Biochemist: Let's begin with the proline in the middle of a Cys-Gly-Pro-Cys motif. It belongs to thioredoxin from a Lentisphaerota bacterium, and the motif is the one this protein family uses for its redox chemistry. The binder is an 88-residue helical miniprotein that docks over that proline and the surfaces beside it. Here are both chains.

Target sequence: MASIKEWDVKSFEEATASGVALVDFFAVWCGPCKMMMSVLEEAVAEFDESQVKVGKINIDECRELAVQYGIRTIPTFILFKDGQVADKLIGVQSRKALTNMIAGALE
Starting binder sequence: GNMLEKAIKKLEKLLKKMEEQGVSEESVKAAIEIIRKIFKEYGLTDKQLELILEIFEEHPDILFYLFEELLNGDTKSLKAFIKSVKAQ

Structural biologist: That proline is the target's Pro32. Around it lie Met35, Met36, Ser38, Val39 and Glu42 on a helix, and a loop running from Gly91 to Ser94, with Arg95 just beyond. The binder covers them with its third, fourth and fifth helices and the loops nearby. Everything we say about structures and rankings comes from a model's predictions; no experiment stands behind any of it.

Biochemist: Start with H59N, in the loop between binder helices 3 and 4. His59 lies against the target's Ser38, Val39 and Glu42, and hydrogen-bonds to Glu42.

Structural biologist: This candidate ranks better, so Asn59 is carried forward. Asn59 keeps only the Val39 contact, and the neighboring binder Asp61 loses its hydrogen bond to Ser38. Binder Glu58 gains contact with Ser94. On balance, the contacts don't explain the gain.

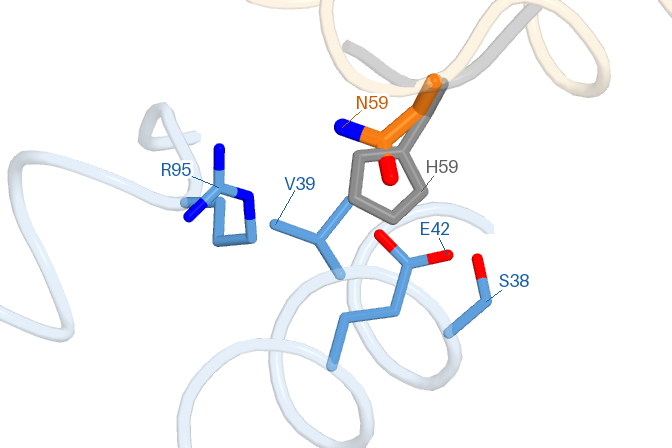
Close-up of H59N near the target's Ser38, Val39, Glu42 and Arg95, with the old side chain gray, the new one orange and target residues blue. These views use one predicted model apiece and draw its polar contacts as dashes; the discussion ignores those that don't recur across predictions.

Biochemist: Next, I55A on binder helix 3. Ile55 sits against the target's Val92, Gln93 and Ser94.

Structural biologist: It is predicted to weaken binding severely, and Ile55 stays. The model gives no reliable placement for the variant, so there are no new contacts to compare. Alanine is much smaller, so lost hydrophobic contact with that loop is a likely cause.

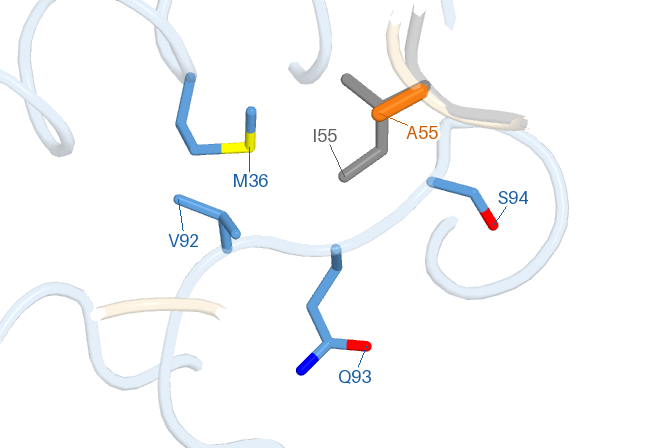
I55A laid onto the earlier design's pose, beside the target's Met36, Val92, Gln93 and Ser94.

Biochemist: D61L, at the start of helix 4? In the working design, Asp61 has no steady contact with the target.

Structural biologist: The candidate is a poorer predicted binder, and Asp61 is kept. Leu61 makes no steady contact either. It swaps a charged side chain for a greasy one near the target's Ser38, which probably suits that polar spot less well.

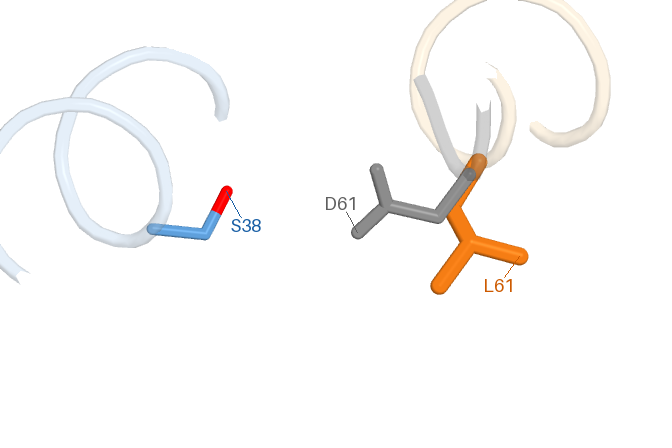
Close-up of D61L near the target's Ser38.

Biochemist: Now three changes together: L11I/S77E/Q88N. Leu11, on helix 1, touches nothing on the target. Ser77, on helix 5, only grazes Met35. Gln88, near the chain's end, hydrogen-bonds to the backbone of Ile90 and Val92 and to Gln93.

Structural biologist: The trio ranks better, and all three changes join the working design. Glu77 makes slight contact with Gly31 and Met35. Asn88 retains the bonds to the Val92 backbone and to Gln93, though not the one to Ile90. Asn59 also picks up a hydrogen bond to the target's Glu42. Nothing here shows which change matters.

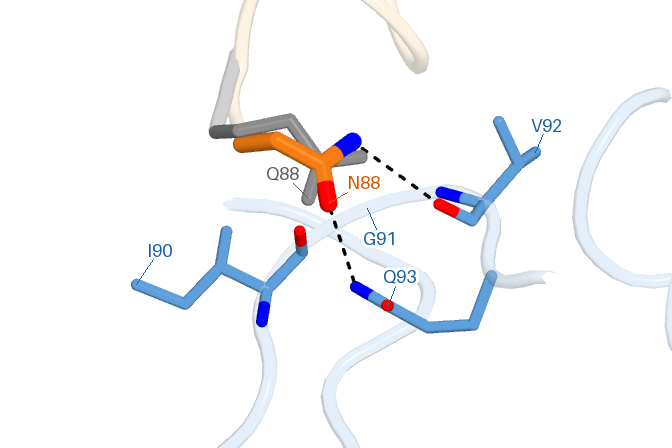
Close-up of Q88N near the target's Ile90, Gly91, Val92 and Gln93.

Biochemist: Another set, all on helix 5: E77T/F81I/S84W. Glu77 has its slight contacts with the target's Gly31 and Met35. Phe81 lies on Met35 and Val92. Ser84 touches Pro32 and Val92 and hydrogen-bonds to the Val92 backbone.

Structural biologist: That combination is predicted to destabilize the complex badly, so it is dropped. The model can't place it with confidence. Tryptophan is far bulkier than serine and may not fit against Pro32, but the three changes can't be separated here.

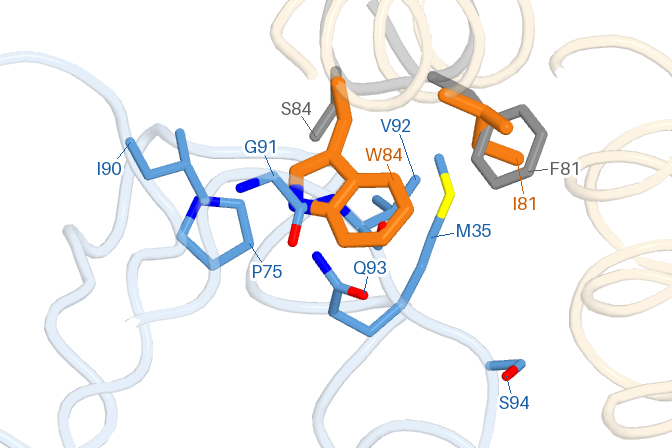
F81I and S84W laid onto the earlier design's pose, around the target's Met35, Pro75, Val92 and neighboring residues.

Biochemist: Take Phe81 by itself, then: F81Y. The starting contacts are the same, Met35 and Val92.

Structural biologist: The candidate ranks worse, and Phe81 remains. Tyr81 still touches both residues, and binder Ile55 even gains contact with Met36, so the contact list doesn't account for the drop. One possible cost is the added polar hydroxyl in a largely hydrophobic patch.

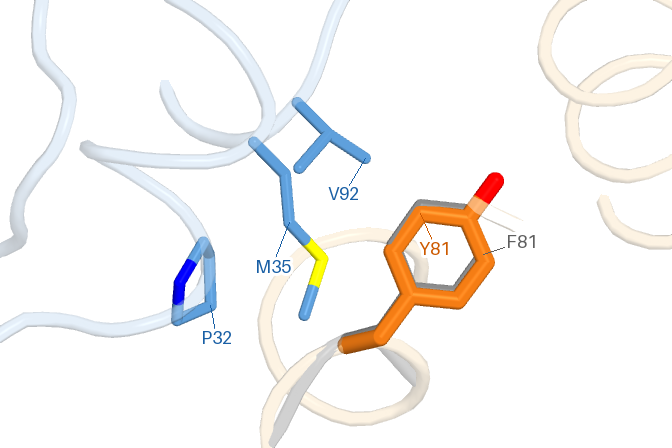
Close-up of F81Y near the target's Pro32, Met35 and Val92.

Biochemist: Back to helix 3 with I55V. Ile55 still covers the target's Val92, Gln93 and Ser94.

Structural biologist: This one is roughly level with the working design, which stays unchanged. Val55 contacts only Ser94, while binder Leu51 reaches Gln93 and Ser84 forms a backbone-to-backbone hydrogen bond with Val92. Asn59 loses its contacts with Val39 and Glu42. Valine is slightly smaller but still hydrophobic, which may be why the position tolerates it.

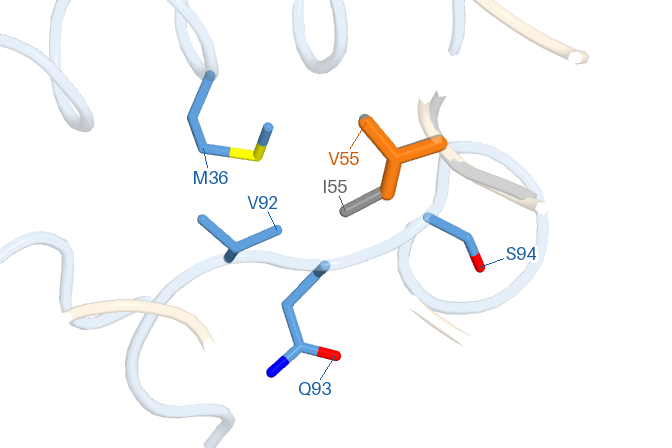
Close-up of I55V near the target's Met36, Val92, Gln93 and Ser94.

Biochemist: A80S on helix 5. Ala80 rests on the target's Pro32.

Structural biologist: No real difference in predicted binding, so Ala80 is retained. Ser80 rests on Pro32 just as alanine did. The two side chains are both small, which probably explains the tie.

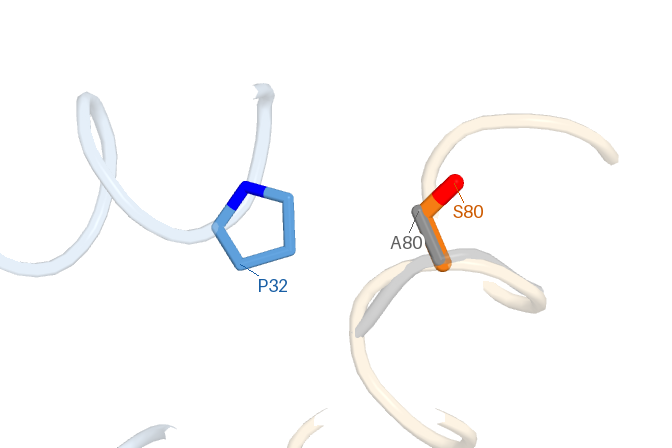
Close-up of A80S near the target's Pro32.

Biochemist: Position 61 again, now D61E. Asp61 has no steady contact, though the target's Ser38 and Glu42 are nearby.

Structural biologist: The change is predicted to strengthen binding, and Glu61 enters the working design. It hydrogen-bonds to Ser38. It also brings a negative charge close to Glu42, which should count against it. The longer side chain's reach to Ser38 likely outweighs that.

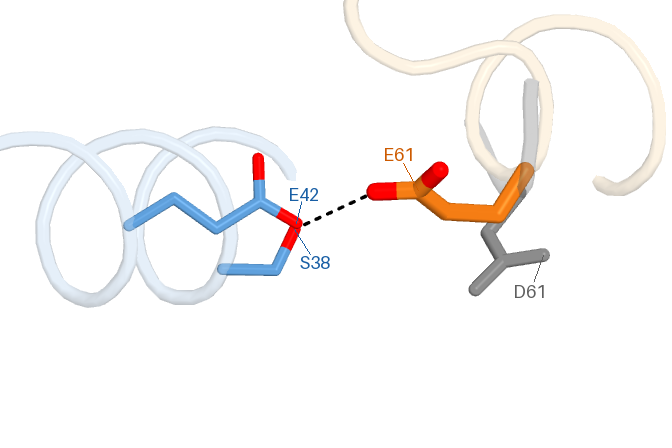
Close-up of D61E near the target's Ser38 and Glu42.

Biochemist: Another group: E58D/E61L/I62Y. Glu58 touches the target's Arg95 and hydrogen-bonds to its backbone. Glu61 holds Ser38 and sits near Glu42. Ile62, on helix 4, lies on Met35.

Structural biologist: The triple is a far poorer predicted binder, and none of it is kept. Asp58 only brushes Arg95, Leu61 has no steady contact, and Tyr62 still covers Met35. Elsewhere, Ile55 shifts from Ser94 to Met35, Glu77 makes firmer contact with Gly31, and Asn59 loses Val39 and Glu42. Losing the Glu61 hydrogen bond may contribute, but the blame can't be divided from this result alone.

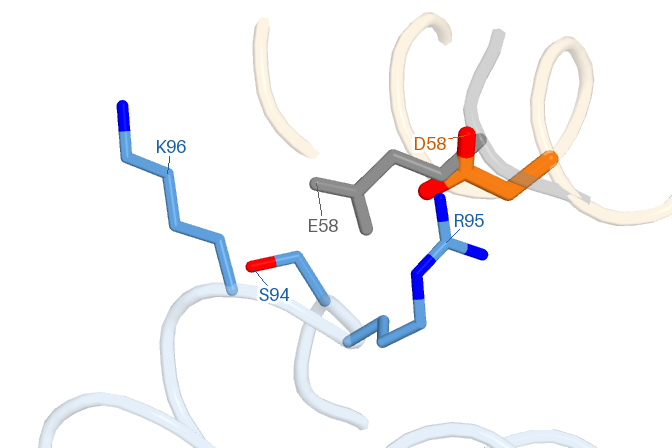
Close-up of E58D, from the triple change, near the target's Ser94, Arg95 and Lys96.

Biochemist: V85Y, toward the end of helix 5. Val85 sits on the target's Val92.

Structural biologist: It ranks far worse, and Val85 stays. The predicted pose is too uncertain to yield new contacts. Tyrosine is much larger than valine, so crowding is a reasonable guess, with its polar hydroxyl a second possibility.

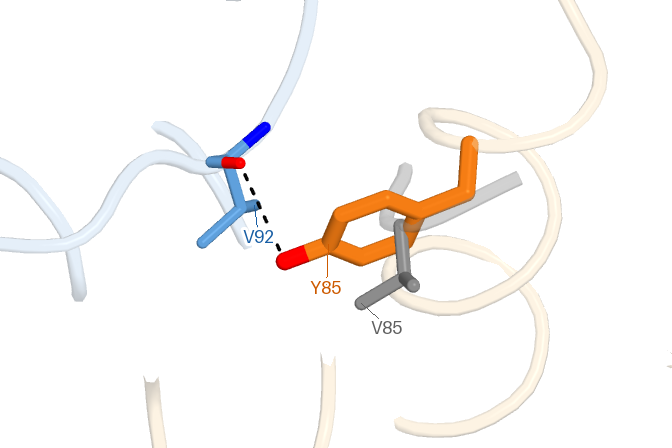
Close-up of V85Y near the target's Val92.

Biochemist: Now E58D without its former companions. Glu58 has the same contact and backbone hydrogen bond at Arg95.

Structural biologist: Alone, it leaves the predicted ranking about where it was, and Glu58 is kept. Asp58 touches Arg95 and forms a salt bridge with it. Leu51 gains Gln93 and Ser94, while Ile55 trades Ser94 for Met36. Both acids can pair with a positive arginine, which fits the tie. It also suggests that the earlier triple's large loss came mainly from E61L, I62Y or the combination.

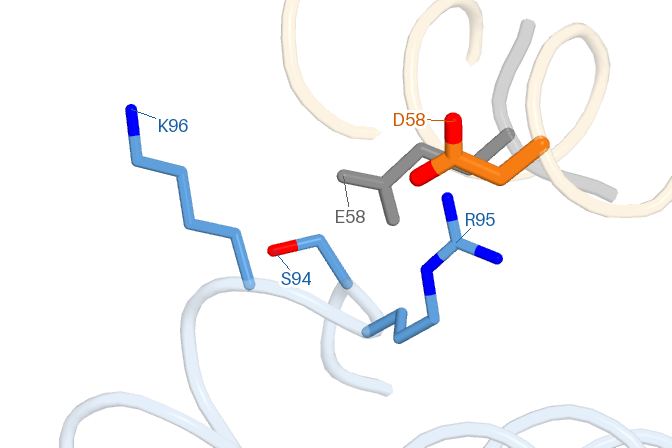
Close-up of E58D as a single change, near the target's Ser94, Arg95 and Lys96.

Biochemist: One turn earlier on helix 3, E54Q. Glu54 rests against the target's Ser94.

Structural biologist: Again about even, so Glu54 remains. Gln54 keeps the Ser94 contact, and the backbone of Glu58 gains a hydrogen bond to Arg95. Glutamine is close to glutamate in size but uncharged, so the charge here seems to matter little.

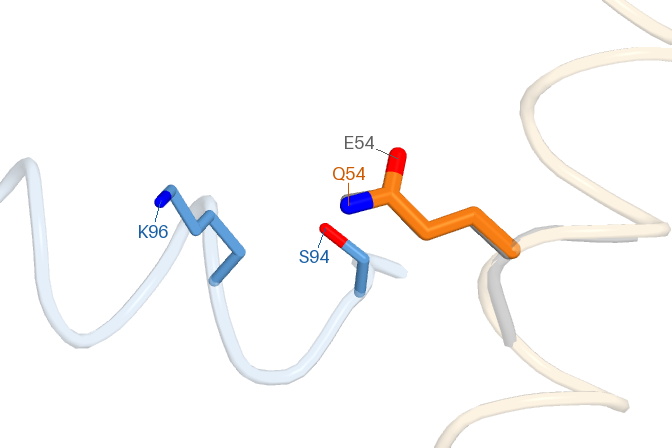
Close-up of E54Q near the target's Ser94 and Lys96.

Biochemist: What about E54D/I55V/E77L? Glu54 is on Ser94, Ile55 is on Val92, Gln93 and Ser94, and Glu77 grazes Gly31 and Met35.

Structural biologist: This candidate ranks worse, and the working design stands. Asp54 and Val55 make only slight contacts, although Leu77 sits more firmly on Gly31 and Met35. Leu51 gains Gln93 and Ser94, and Ser84 gains a backbone-to-backbone hydrogen bond with Val92. Against that, Asn59 loses Val39, Glu61 loses its bond to Ser38 and Tyr65 loses Met35. I55V came out level alone, so the cost more likely involves E54D, E77L or the mixture.

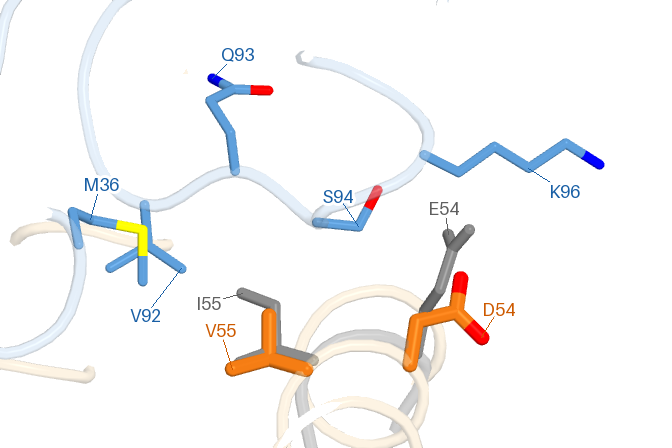
Close-up of E54D and I55V near the target's Met36, Val92, Gln93, Ser94 and Lys96.

Biochemist: Position 85 once more, with V85F. Val85 is still on the target's Val92.

Structural biologist: Predicted binding drops sharply, and valine is retained. Once more there is no trustworthy pose. Phenylalanine has no hydroxyl, so with tyrosine also failing, sheer size looks the likelier problem at this position.

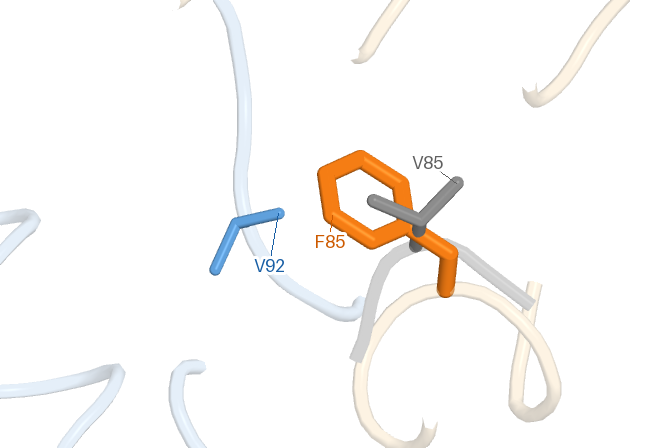
Close-up of V85F near the target's Val92.

Biochemist: And I55T? Ile55 has its usual partners: Val92, Gln93 and Ser94.

Structural biologist: The complex is predicted to be much less stable, so Ile55 stays. Thr55 makes only faint contacts with Met36, Val92 and Gln93. Leu51 gains Gln93, but Ser84 loses its contact with Val92. Threonine is about valine's size, and valine was tolerated, so the added polarity is the probable cost.

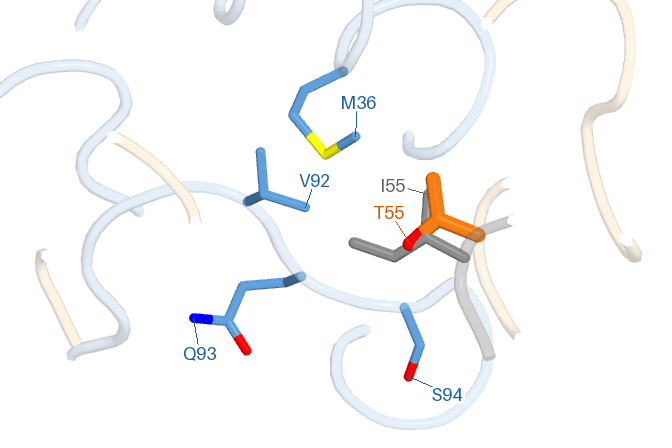
Close-up of I55T near the target's Met36, Val92, Gln93 and Ser94.

Biochemist: A triple across two helices: L51H/I55N/S84T. Leu51 lightly touches Val92, Gln93 and Ser94. Ile55 covers the same three residues, and Ser84 touches Pro32 and Val92 and hydrogen-bonds to the Val92 backbone.

Structural biologist: It is a much poorer predicted binder and is set aside. The model offers no dependable pose. Two hydrophobic side chains become polar beside the Val92 loop, which probably hurts, but the share due to each change is unknown.

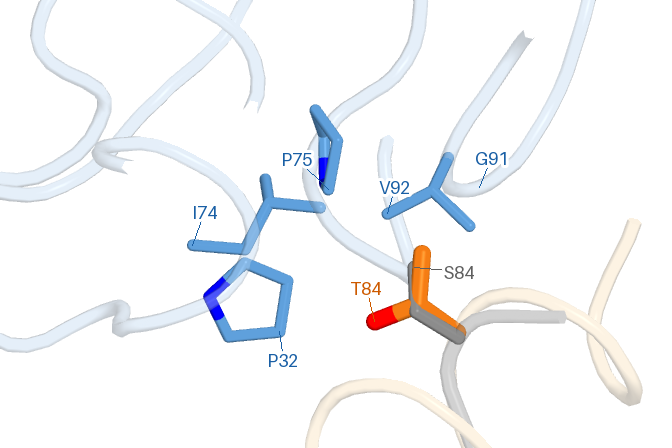
S84T laid onto the earlier design's pose, near the target's Pro32, Ile74, Pro75, Gly91 and Val92.

Biochemist: Then F81Y again, this time with Glu61 in the background. Phe81 still lies on Met35 and Val92.

Structural biologist: It ranks worse here too, and phenylalanine is kept. Tyr81 holds both contacts, and Ile55 again gains Met36. As before, the contacts don't explain the loss; the extra hydroxyl remains only a plausible cause.

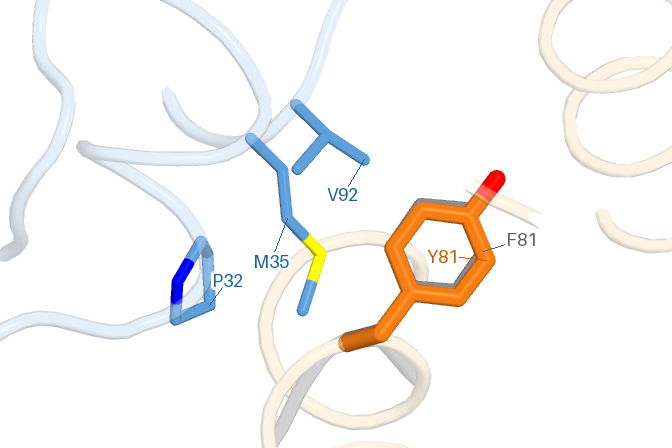
Close-up of F81Y, in the background carrying Glu61, near the target's Pro32, Met35 and Val92.

Biochemist: So which design comes out on top overall?

Structural biologist: The one carrying L11I/H59N/D61E/S77E/Q88N, which ranks far better than the starting binder.

Best design sequence: GNMLEKAIKKIEKLLKKMEEQGVSEESVKAAIEIIRKIFKEYGLTDKQLELILEIFEENPEILFYLFEELLNGDTKELKAFIKSVKAN

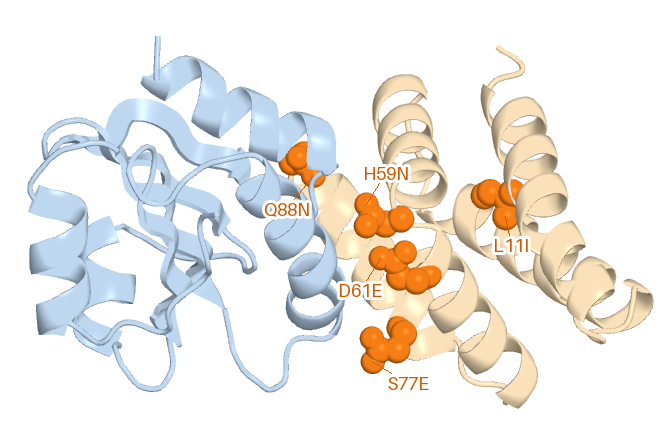
The whole final complex, with the target pale blue, the binder pale orange and the side chains that differ from the start as orange spheres.

Biochemist: What does this target want from a binder, then?

Structural biologist: The predictions favor a hydrophobic core with polar residues around it. Against the target's Val92 loop, binder position 55 needs a branched hydrophobic side chain: isoleucine or valine serves, while alanine and threonine cost a great deal. Position 85 wants valine, and the large aromatics tried there should be avoided. Position 81, over Met35 and Val92, prefers phenylalanine to tyrosine.

Biochemist: And near Pro32?

Structural biologist: Keep position 80 small; alanine and serine rank alike. Serine at 84 touches Pro32 and bonds to the Val92 backbone. Its replacements, tryptophan and threonine, appeared only in groups that failed, so keeping serine is cautious rather than proven. Ile62 covers Met35, but its one replacement was also in a mixed group.

Biochemist: Which polar positions matter?

Structural biologist: At 61, glutamate ranks above aspartate, and leucine did worse than aspartate, so a polar side chain that reaches Ser38 is favored. Asparagine beats histidine at 59, for reasons the contacts leave unclear. An acid of either length suits 58, beside Arg95, and 54 accepts glutamate or glutamine against Ser94. Asparagine at 88 bonds to the Val92 loop, but it arrived alongside L11I and S77E, so its own contribution is unsettled. In short, the predictions favor keeping the Val92 and Met35 contacts greasy and well sized, placing polar groups toward Ser38 and Arg95, and avoiding bulk at 85 or polarity at 55.